The target is an HPr kinase/phosphorylase C-terminal domain-containing protein from Bacillota.

Target sequence: MLQLHSSLIDFQGQGLMFLGPSGIGKTTQAELWNRYRDALIINGDIVFVQEKEDCFLGWGTPWHGSSPYCENASVPVKALVVLKQAPENSIRELTGFEKVTAVSNSVFYPQWLENGMELCLETLDHLLTRLPVYELRCRPDEEAVKLTEETIFH

Starting nanobody, numbered sequentially along its chain: QVQLQESGGGLVQPGGSLRLSCAASGFPGRFYSMGWFRQAPGKEREFVAASILRGRWTNYADSVKGRFTISTDNAKNTVYLQMNSLNSGDTAVYYCAASKNPLNLGPDPEEYDYWGQGTQVTVSS

Co-folded model of the target and the binder:
């Protein structure tokens, strides 16, 4: 599993992850989606991403294989959203260098596990290849939520 | 011990092409960041291109985008720089570089930990 410094919401069975440095508003954005779109907040701080054959599952707590029926605590990830604070709301899809840098800065790397780094990098490459990543420059308001919804779920 | 060895430099006319190679050895894992920098006389070392995750992700300086292509041969642990449409502004010593951070695609030479000896590229009319 990849471990990311991120919040995670479940919007109509689809996961949206909010990334960025501490204090950028990851939890605040999740709360706005809960308030204005009835999204379920899975976690506000740390997300675990499990690669499956046809999707990436987002989890709010570490999965240790203790129960195969913890699926109601996970959601297929639709997109990742990197947050910036700005007086005007705008959103764009990231590609190439910007996409890699934006996501990799939020990953917790398992430096204490033999071969854990290589497995992490393989999963990260697959995630970057298969999932869209957006940059949202925003105020913490409903307009930012609406813009994000229209871009990602339209 | 990490070692980087460049080859393929030389003299070329404007509009010509060259392919630089960098053979890498001594890395502790399969994933590493590889890049190319260049330094013209009297100038600071400048970023040219970088590649990570066995060639899947790349970054280019604006001055070379569309003319230069970084590529890899992972079986040989070799990184290439194909340079097309060369002009006099491309005259420099070209250095292969590598970073301990396997996800580094950035232009900052201080983020690169290992350097080759350099190979001269001269574009003259």
């Amino acid at each position: 599993m990849l471990q990311l410094h991120s919040s995670l919401i479940d919007f109509q069975g689809q996961g949206l992850m909010f990334l960025g440095p501490s204090g950028i508003g990851k939890t605040t954005q999740a709360e706005l989606w809960n308030r204005y779109r009835d999204a379920l907040i899975i976690n506000g701080d740390i997300v675990f991403v499990q690669e499956k054959e046809d999707c990436f599952l987002g989890w709010g707590t570490p999965w240790h294989g203790s129960s195969p029926y913890c699926e109601n605590a996970s959601v297929p990830v639709k997109a990742l959203v990197v947050l910036k604070q700005a007086p005007e709301n705008s959103i764009r899809e990231l590609t190439g260098f910007e996409k890699v840098t934006a996501v990799s800065n939020s990953v917790f790397y398992p430096q204490w596990l033999e071969n854990g780094m290589e497995l992490c990098l393989e999963t990260l490459d697959h995630l970057l290849t298969r999932l869209p990543v957006y940059e949202l420059r925003c105020r913490p308001d409903e307009e930012a939520v609406k813009l994000t919804e229209e871009t990602i779920f339209h | 011990q990490v070692q980087l060895q460049e080859s393929g430099g030389g003299l070329v006319q404007p509009g010509g092409s060259l392919r630089l190679s960098c053979a890498a050895s001594g890395f502790p894992g399969r994933f590493y960041s590889m890049g190319w920098f260049r330094q013209a006389p009297g100038k600071e070392r400048e970023f040219v291109a970088a590649s990570i995750l066995r060639g899947r992700w790349t970054n280019y300086a604006d001055s070379v985008k569309g003319r230069f292509t970084i590529s890899t041969d992972n079986a040989k642990n070799t990184v290439y720089l194909q340079m097309n449409s060369l002009n006099s502004g491309d005259t420099a010593v070209y250095y292969c570089a590598a970073s301990k951070n396997p996800l580094n695609l950035g232009p900052d030479p201080e983020e690169y930990d290992y350097w080759g000896q350099g190979t001269q590229v001269t574009v003259s009319s």

All structures and binding effects described here are computed predictions, not experimental measurements.

## Design 1: I52V

I52V is predicted to be harmless but no improvement, so the starting sequence remains the working design. In CDR2, isoleucine and the smaller valine both only graze the target's Val100. Elsewhere, the binder's Arg30 trades a salt bridge with the target's Glu122 for one with Glu114 and loses some contact with Glu118.

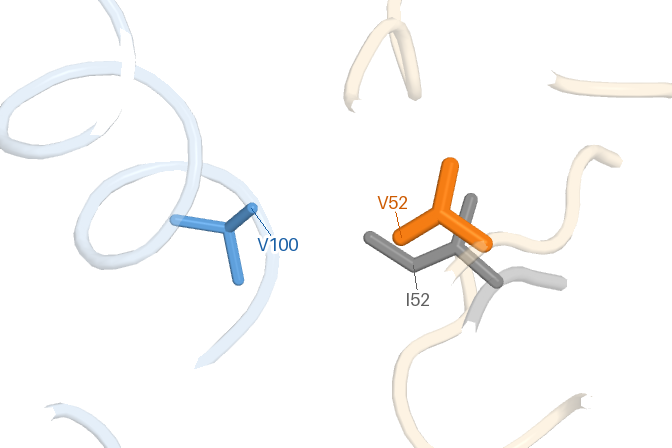
I52V beside the target's Val100, with the old side chain gray, the new one orange and target residues blue. In every panel, a dashed line is a polar contact in that particular model; the text counts only contacts that most of the models share.

## Design 2: I52Q

I52Q brings a large predicted loss and is discarded. Isoleucine lies at the edge of the target's Val100, whereas the glutamine variant cannot be placed reliably. A polar amide may be unwelcome in this nonpolar spot.

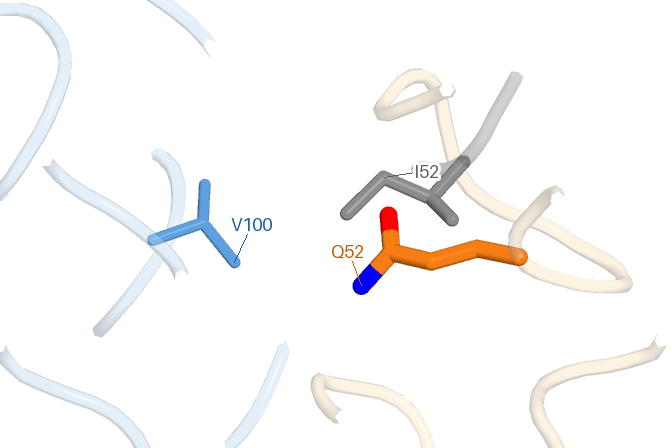
I52Q near the target's Val100.

## Design 3: L105D

L105D is expected to reduce affinity sharply, and leucine stays. Leu105 of CDR3 rests against the target's Phe97 and Val100; with aspartate, no dependable binding geometry emerges. The likely cost is stripping water from a carboxylate beside hydrophobic groups that cannot compensate it.

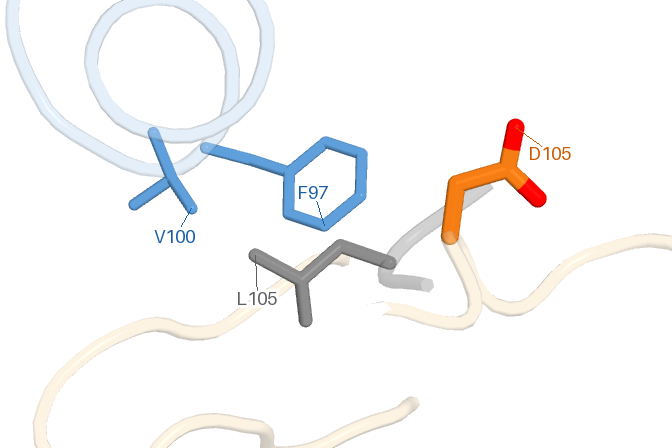
L105D with the target's Phe97 and Val100.

## Design 4: G29V

G29V gives a predicted gain and enters the working design. Gly29 of CDR1 brushes the target's Glu118, while valine has no consistent target contact, so the benefit is probably indirect. The binder's Arg30 and Phe31 both leave the target's Glu122, and Arg30 loses a backbone hydrogen bond to Glu118. In exchange, Arg30 forms a salt bridge with the target's Glu114, and Phe31 meets Glu114 and Met117. Replacing a flexible glycine may favor this arrangement of the loop.

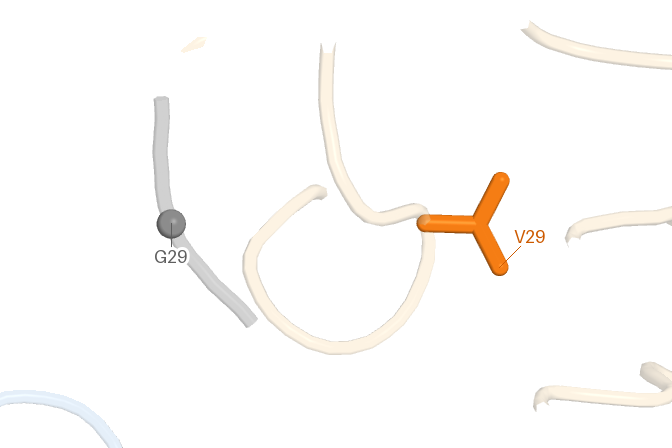
G29V, with the old binder laid onto the new pose and no target residue close enough to draw.

## Design 5: P102F

P102F is predicted to be very harmful and is dropped. Pro102 of CDR3 sits against the target's Tyr109 and Leu121, but the phenylalanine variant has no trustworthy pose. The larger ring may not fit, or the loop may need proline's backbone constraint.

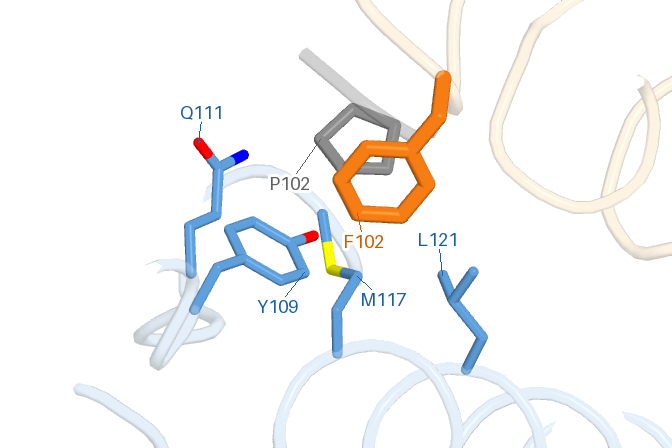
P102F among the target's Tyr109, Gln111, Met117 and Leu121.

## Design 6: R56H

R56H is expected to enhance affinity and joins G29V in the working design. This CDR2 position stays against the target's Asp125, with a hydrogen bond replacing the salt bridge. Histidine can donate to a carboxylate from a shorter, less flexible side chain, although the contacts alone do not explain its advantage.

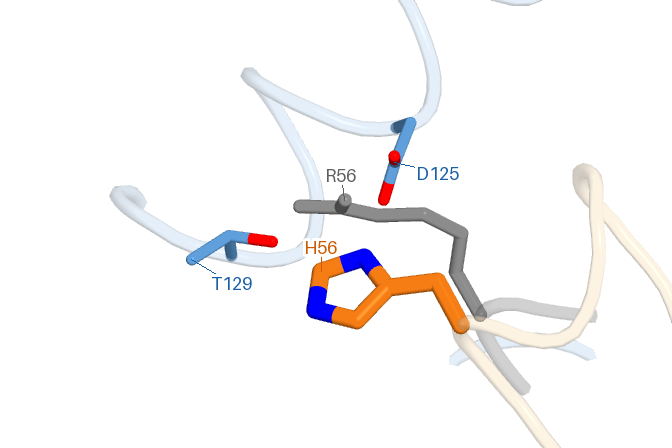
R56H beside the target's Asp125 and Thr129.

## Design 7: L105I

L105I leaves predicted affinity about the same and is not adopted. Isoleucine keeps leucine's contact with the target's Phe97 but loses Val100. Set against the aspartate result, this suggests that hydrophobic character matters more here than exact branching.

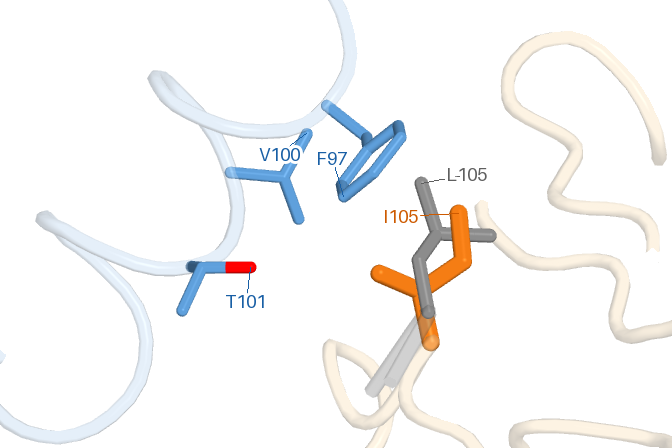
L105I with the target's Phe97, Val100 and Thr101.

## Design 8: F31L

F31L produces a predicted loss, so phenylalanine is retained. Its ring spans the target's Glu114, Met117, Glu118 and Leu121, of which leucine reaches only Glu118. The binder's Arg30 also loses its salt bridge to Glu114. A broad aromatic face seems to cover this helix better, and new contacts from the binder's Leu103 apparently do not make up the difference.

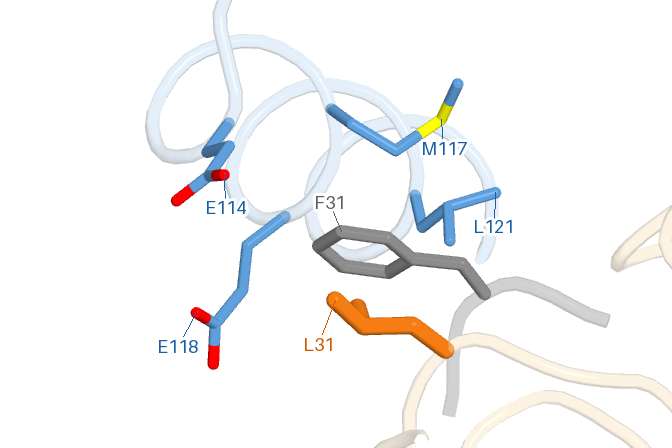
F31L against the target's Glu114, Met117, Glu118 and Leu121.

## Design 9: R30Y+L105I

R30Y+L105I is expected to reduce affinity greatly, and the pair is rejected. Tyrosine still lies against the target's Glu118 but cannot reproduce arginine's salt bridges to Glu114 and Glu118. The binder's Ile105 again touches only the target's Phe97. Because L105I alone is neutral on the same background, the lost positive charge is the likelier cause.

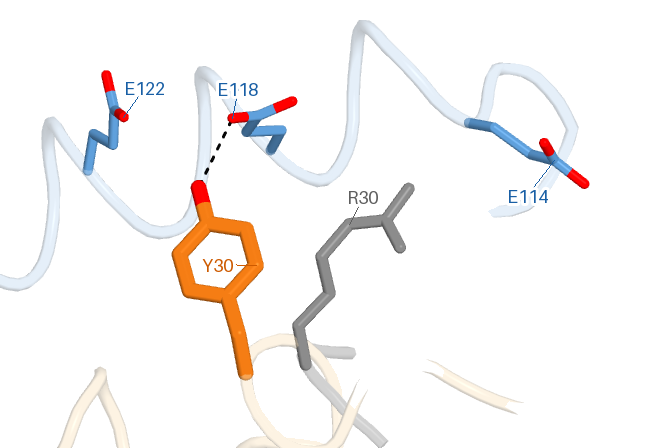
R30Y near the target's Glu114, Glu118 and Glu122.

## Design 10: L103R

With L103R comes a large predicted loss, and the working design is unchanged. Leu103 of CDR3 nestles among the target's Val100, Ser104 and Leu124, while the arginine variant's placement is uncertain. A long, charged side chain probably suits this largely nonpolar site poorly.

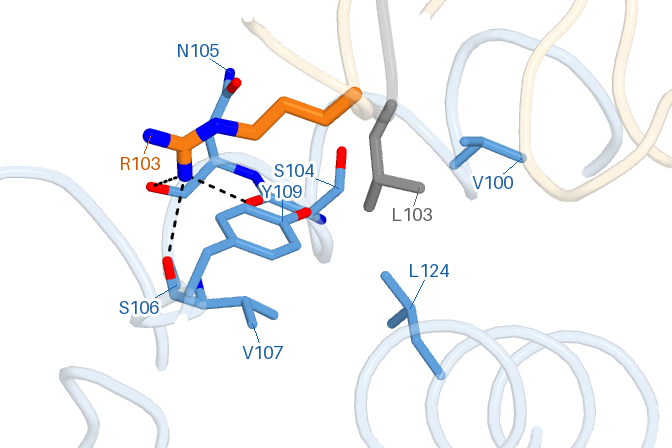
L103R amid target residues including Val100, Ser104, Tyr109 and Leu124.

## Design 11: L53F

L53F is predicted to be harmful and is set aside. Phenylalanine at this CDR2 position keeps leucine's contacts with the target's Leu121 and Asp125 and adds Leu124, while the binder's Arg30 loses its packing against the target's Glu118. The extra bulk may disturb the fit nearby, so an added contact need not mean a better design.

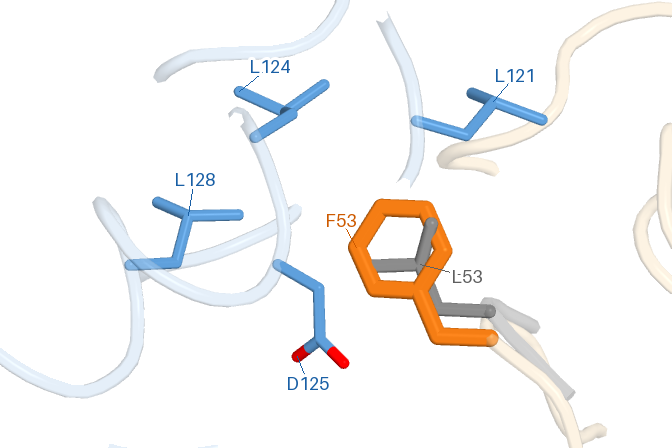
L53F with the target's Leu121, Leu124, Asp125 and Leu128.

## Design 12: L103V

L103V is expected to reduce affinity and is not kept. Valine retains the target's Ser104 and picks up Tyr109, but no longer reaches Val100 or Leu124. Hydrophobicity alone thus seems insufficient, and leucine's extra length probably matters.

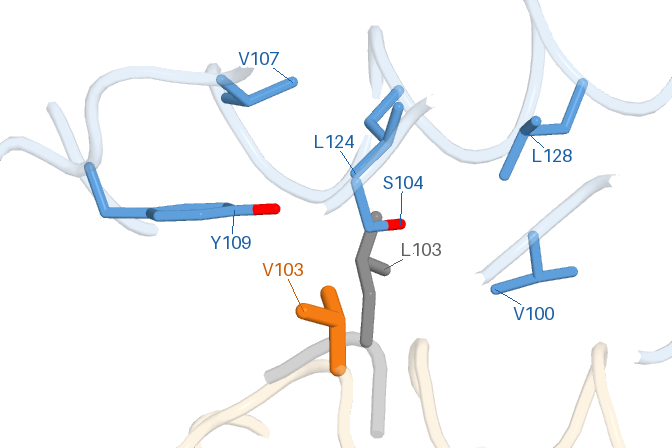
L103V amid target residues including Val100, Ser104, Tyr109 and Leu124.

## Design 13: I52V

I52V, now made alongside G29V+R56H, is predicted to be helpful and is carried forward. Isoleucine's packing against the target's Val100 dwindles to a glancing contact, while the binder's His56 gains contact with the target's Thr129. The smaller residue may let CDR2 settle differently. Since the same mutation is neutral in Design 1, its value appears to depend on the surrounding sequence.

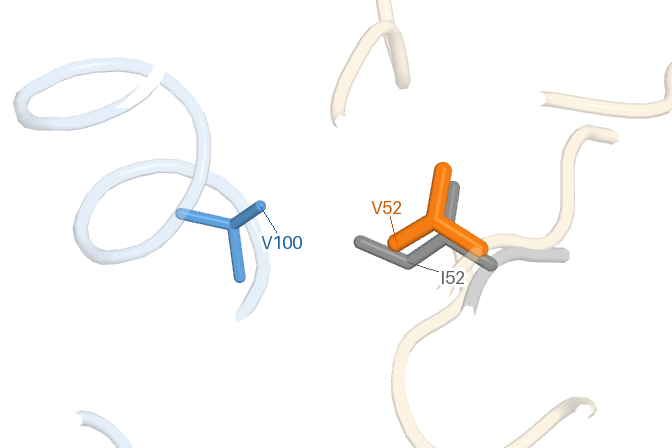
I52V next to the target's Val100.

## Design 14: L53T

L53T incurs a large predicted loss and is discarded. Leucine leans on the target's Leu121 and Asp125, whereas threonine holds no lasting contact, although the binder's Arg54 and Pro102 now meet Leu121. Threonine is probably too short and polar, just as phenylalanine may be too bulky.

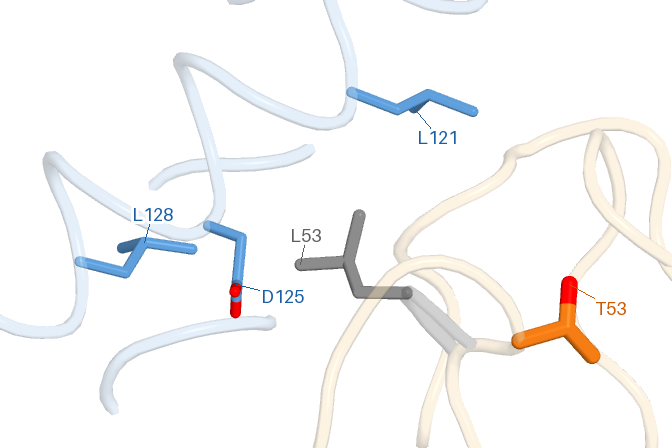
L53T beside the target's Leu121, Asp125 and Leu128.

## Design 15: H56R+L105I

H56R+L105I yields a predicted gain, and both mutations enter the working design. The restored arginine recovers its salt bridge with the target's Asp125, giving up histidine's hydrogen bond and Thr129 contact. Isoleucine now preserves both of leucine's target partners, Phe97 and Val100. Elsewhere, the binder's Val52 and Leu53 gain packing against the target's Val100 and Leu124, respectively, and its Arg54 hydrogen-bonds to the target backbone at Glu118. Neither mutation is tested alone on this background, so the credit cannot be divided.

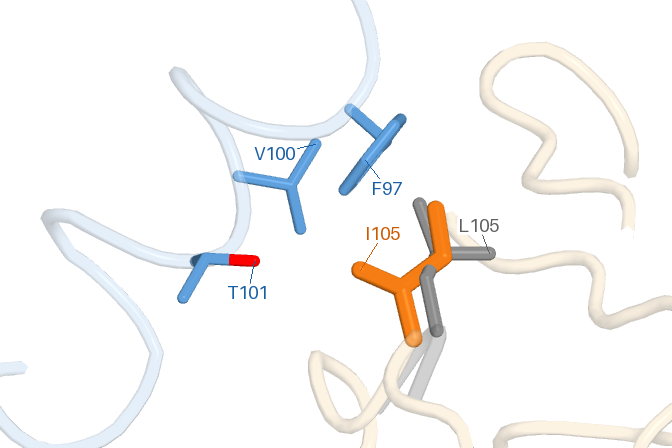
L105I near the target's Phe97, Val100 and Thr101.

## Design 16: N59R

N59R is predicted to be neutral, and asparagine stays. Either residue at this CDR2 position lies against the target's Phe97. The added charge finds no salt-bridge partner on the target, which may explain why little changes.

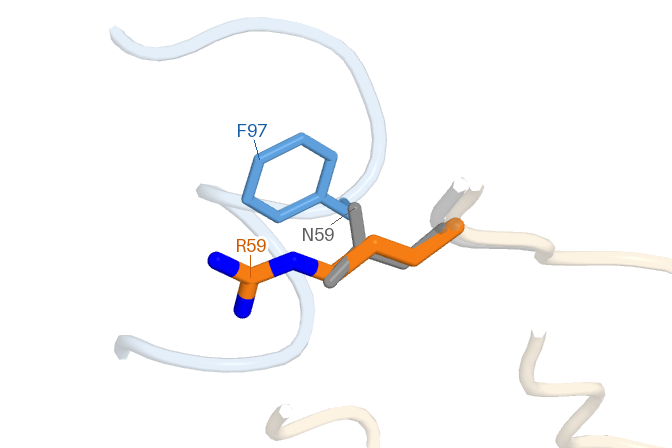
N59R beside the target's Phe97.

## The final design and the target's preferences

The best design overall is Design 15, which differs from the start by G29V+I52V+L105I. It shows a large predicted gain over the starting nanobody, and its interface is modelled with confidence.

Final sequence: QVQLQESGGGLVQPGGSLRLSCAASGFPVRFYSMGWFRQAPGKEREFVAASVLRGRWTNYADSVKGRFTISTDNAKNTVYLQMNSLNSGDTAVYYCAASKNPLNIGPDPEEYDYWGQGTQVTVSS

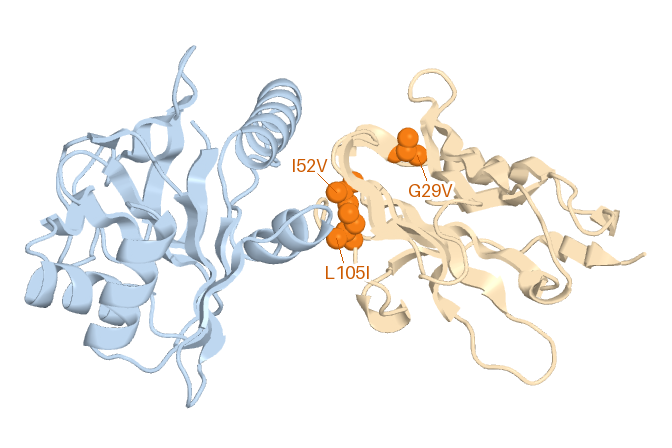
The final complex, with the target pale blue, the binder pale orange and side chains that differ from the start as orange spheres.

The predictions favor closely fitted hydrophobic side chains against the target's helices. In the binder, aromatic Phe31 covers the target's Met117 and Leu121, and leucines at 53 and 103 converge on the target's Leu124. The binder's Pro102 suits the surface by the target's Tyr109, and isoleucine or leucine at 105 covers the target's Phe97 and Val100. The binder's Trp57 packs broadly and hydrogen-bonds to the target's Asp125, though no mutation tests it.

The target's acidic residues call for polar partners: arginine at binder position 30 for Glu114 and Glu118, and arginine or histidine at 56 for Asp125. Valine is favored at binder position 29 and, depending on context, at 52, probably through loop shape. The predictions disfavor charged or polar replacements at binder positions 52, 53, 103 and 105, bulky rings at 53 and 102, smaller side chains at 31 and 103, and probably the loss of positive charge at 30.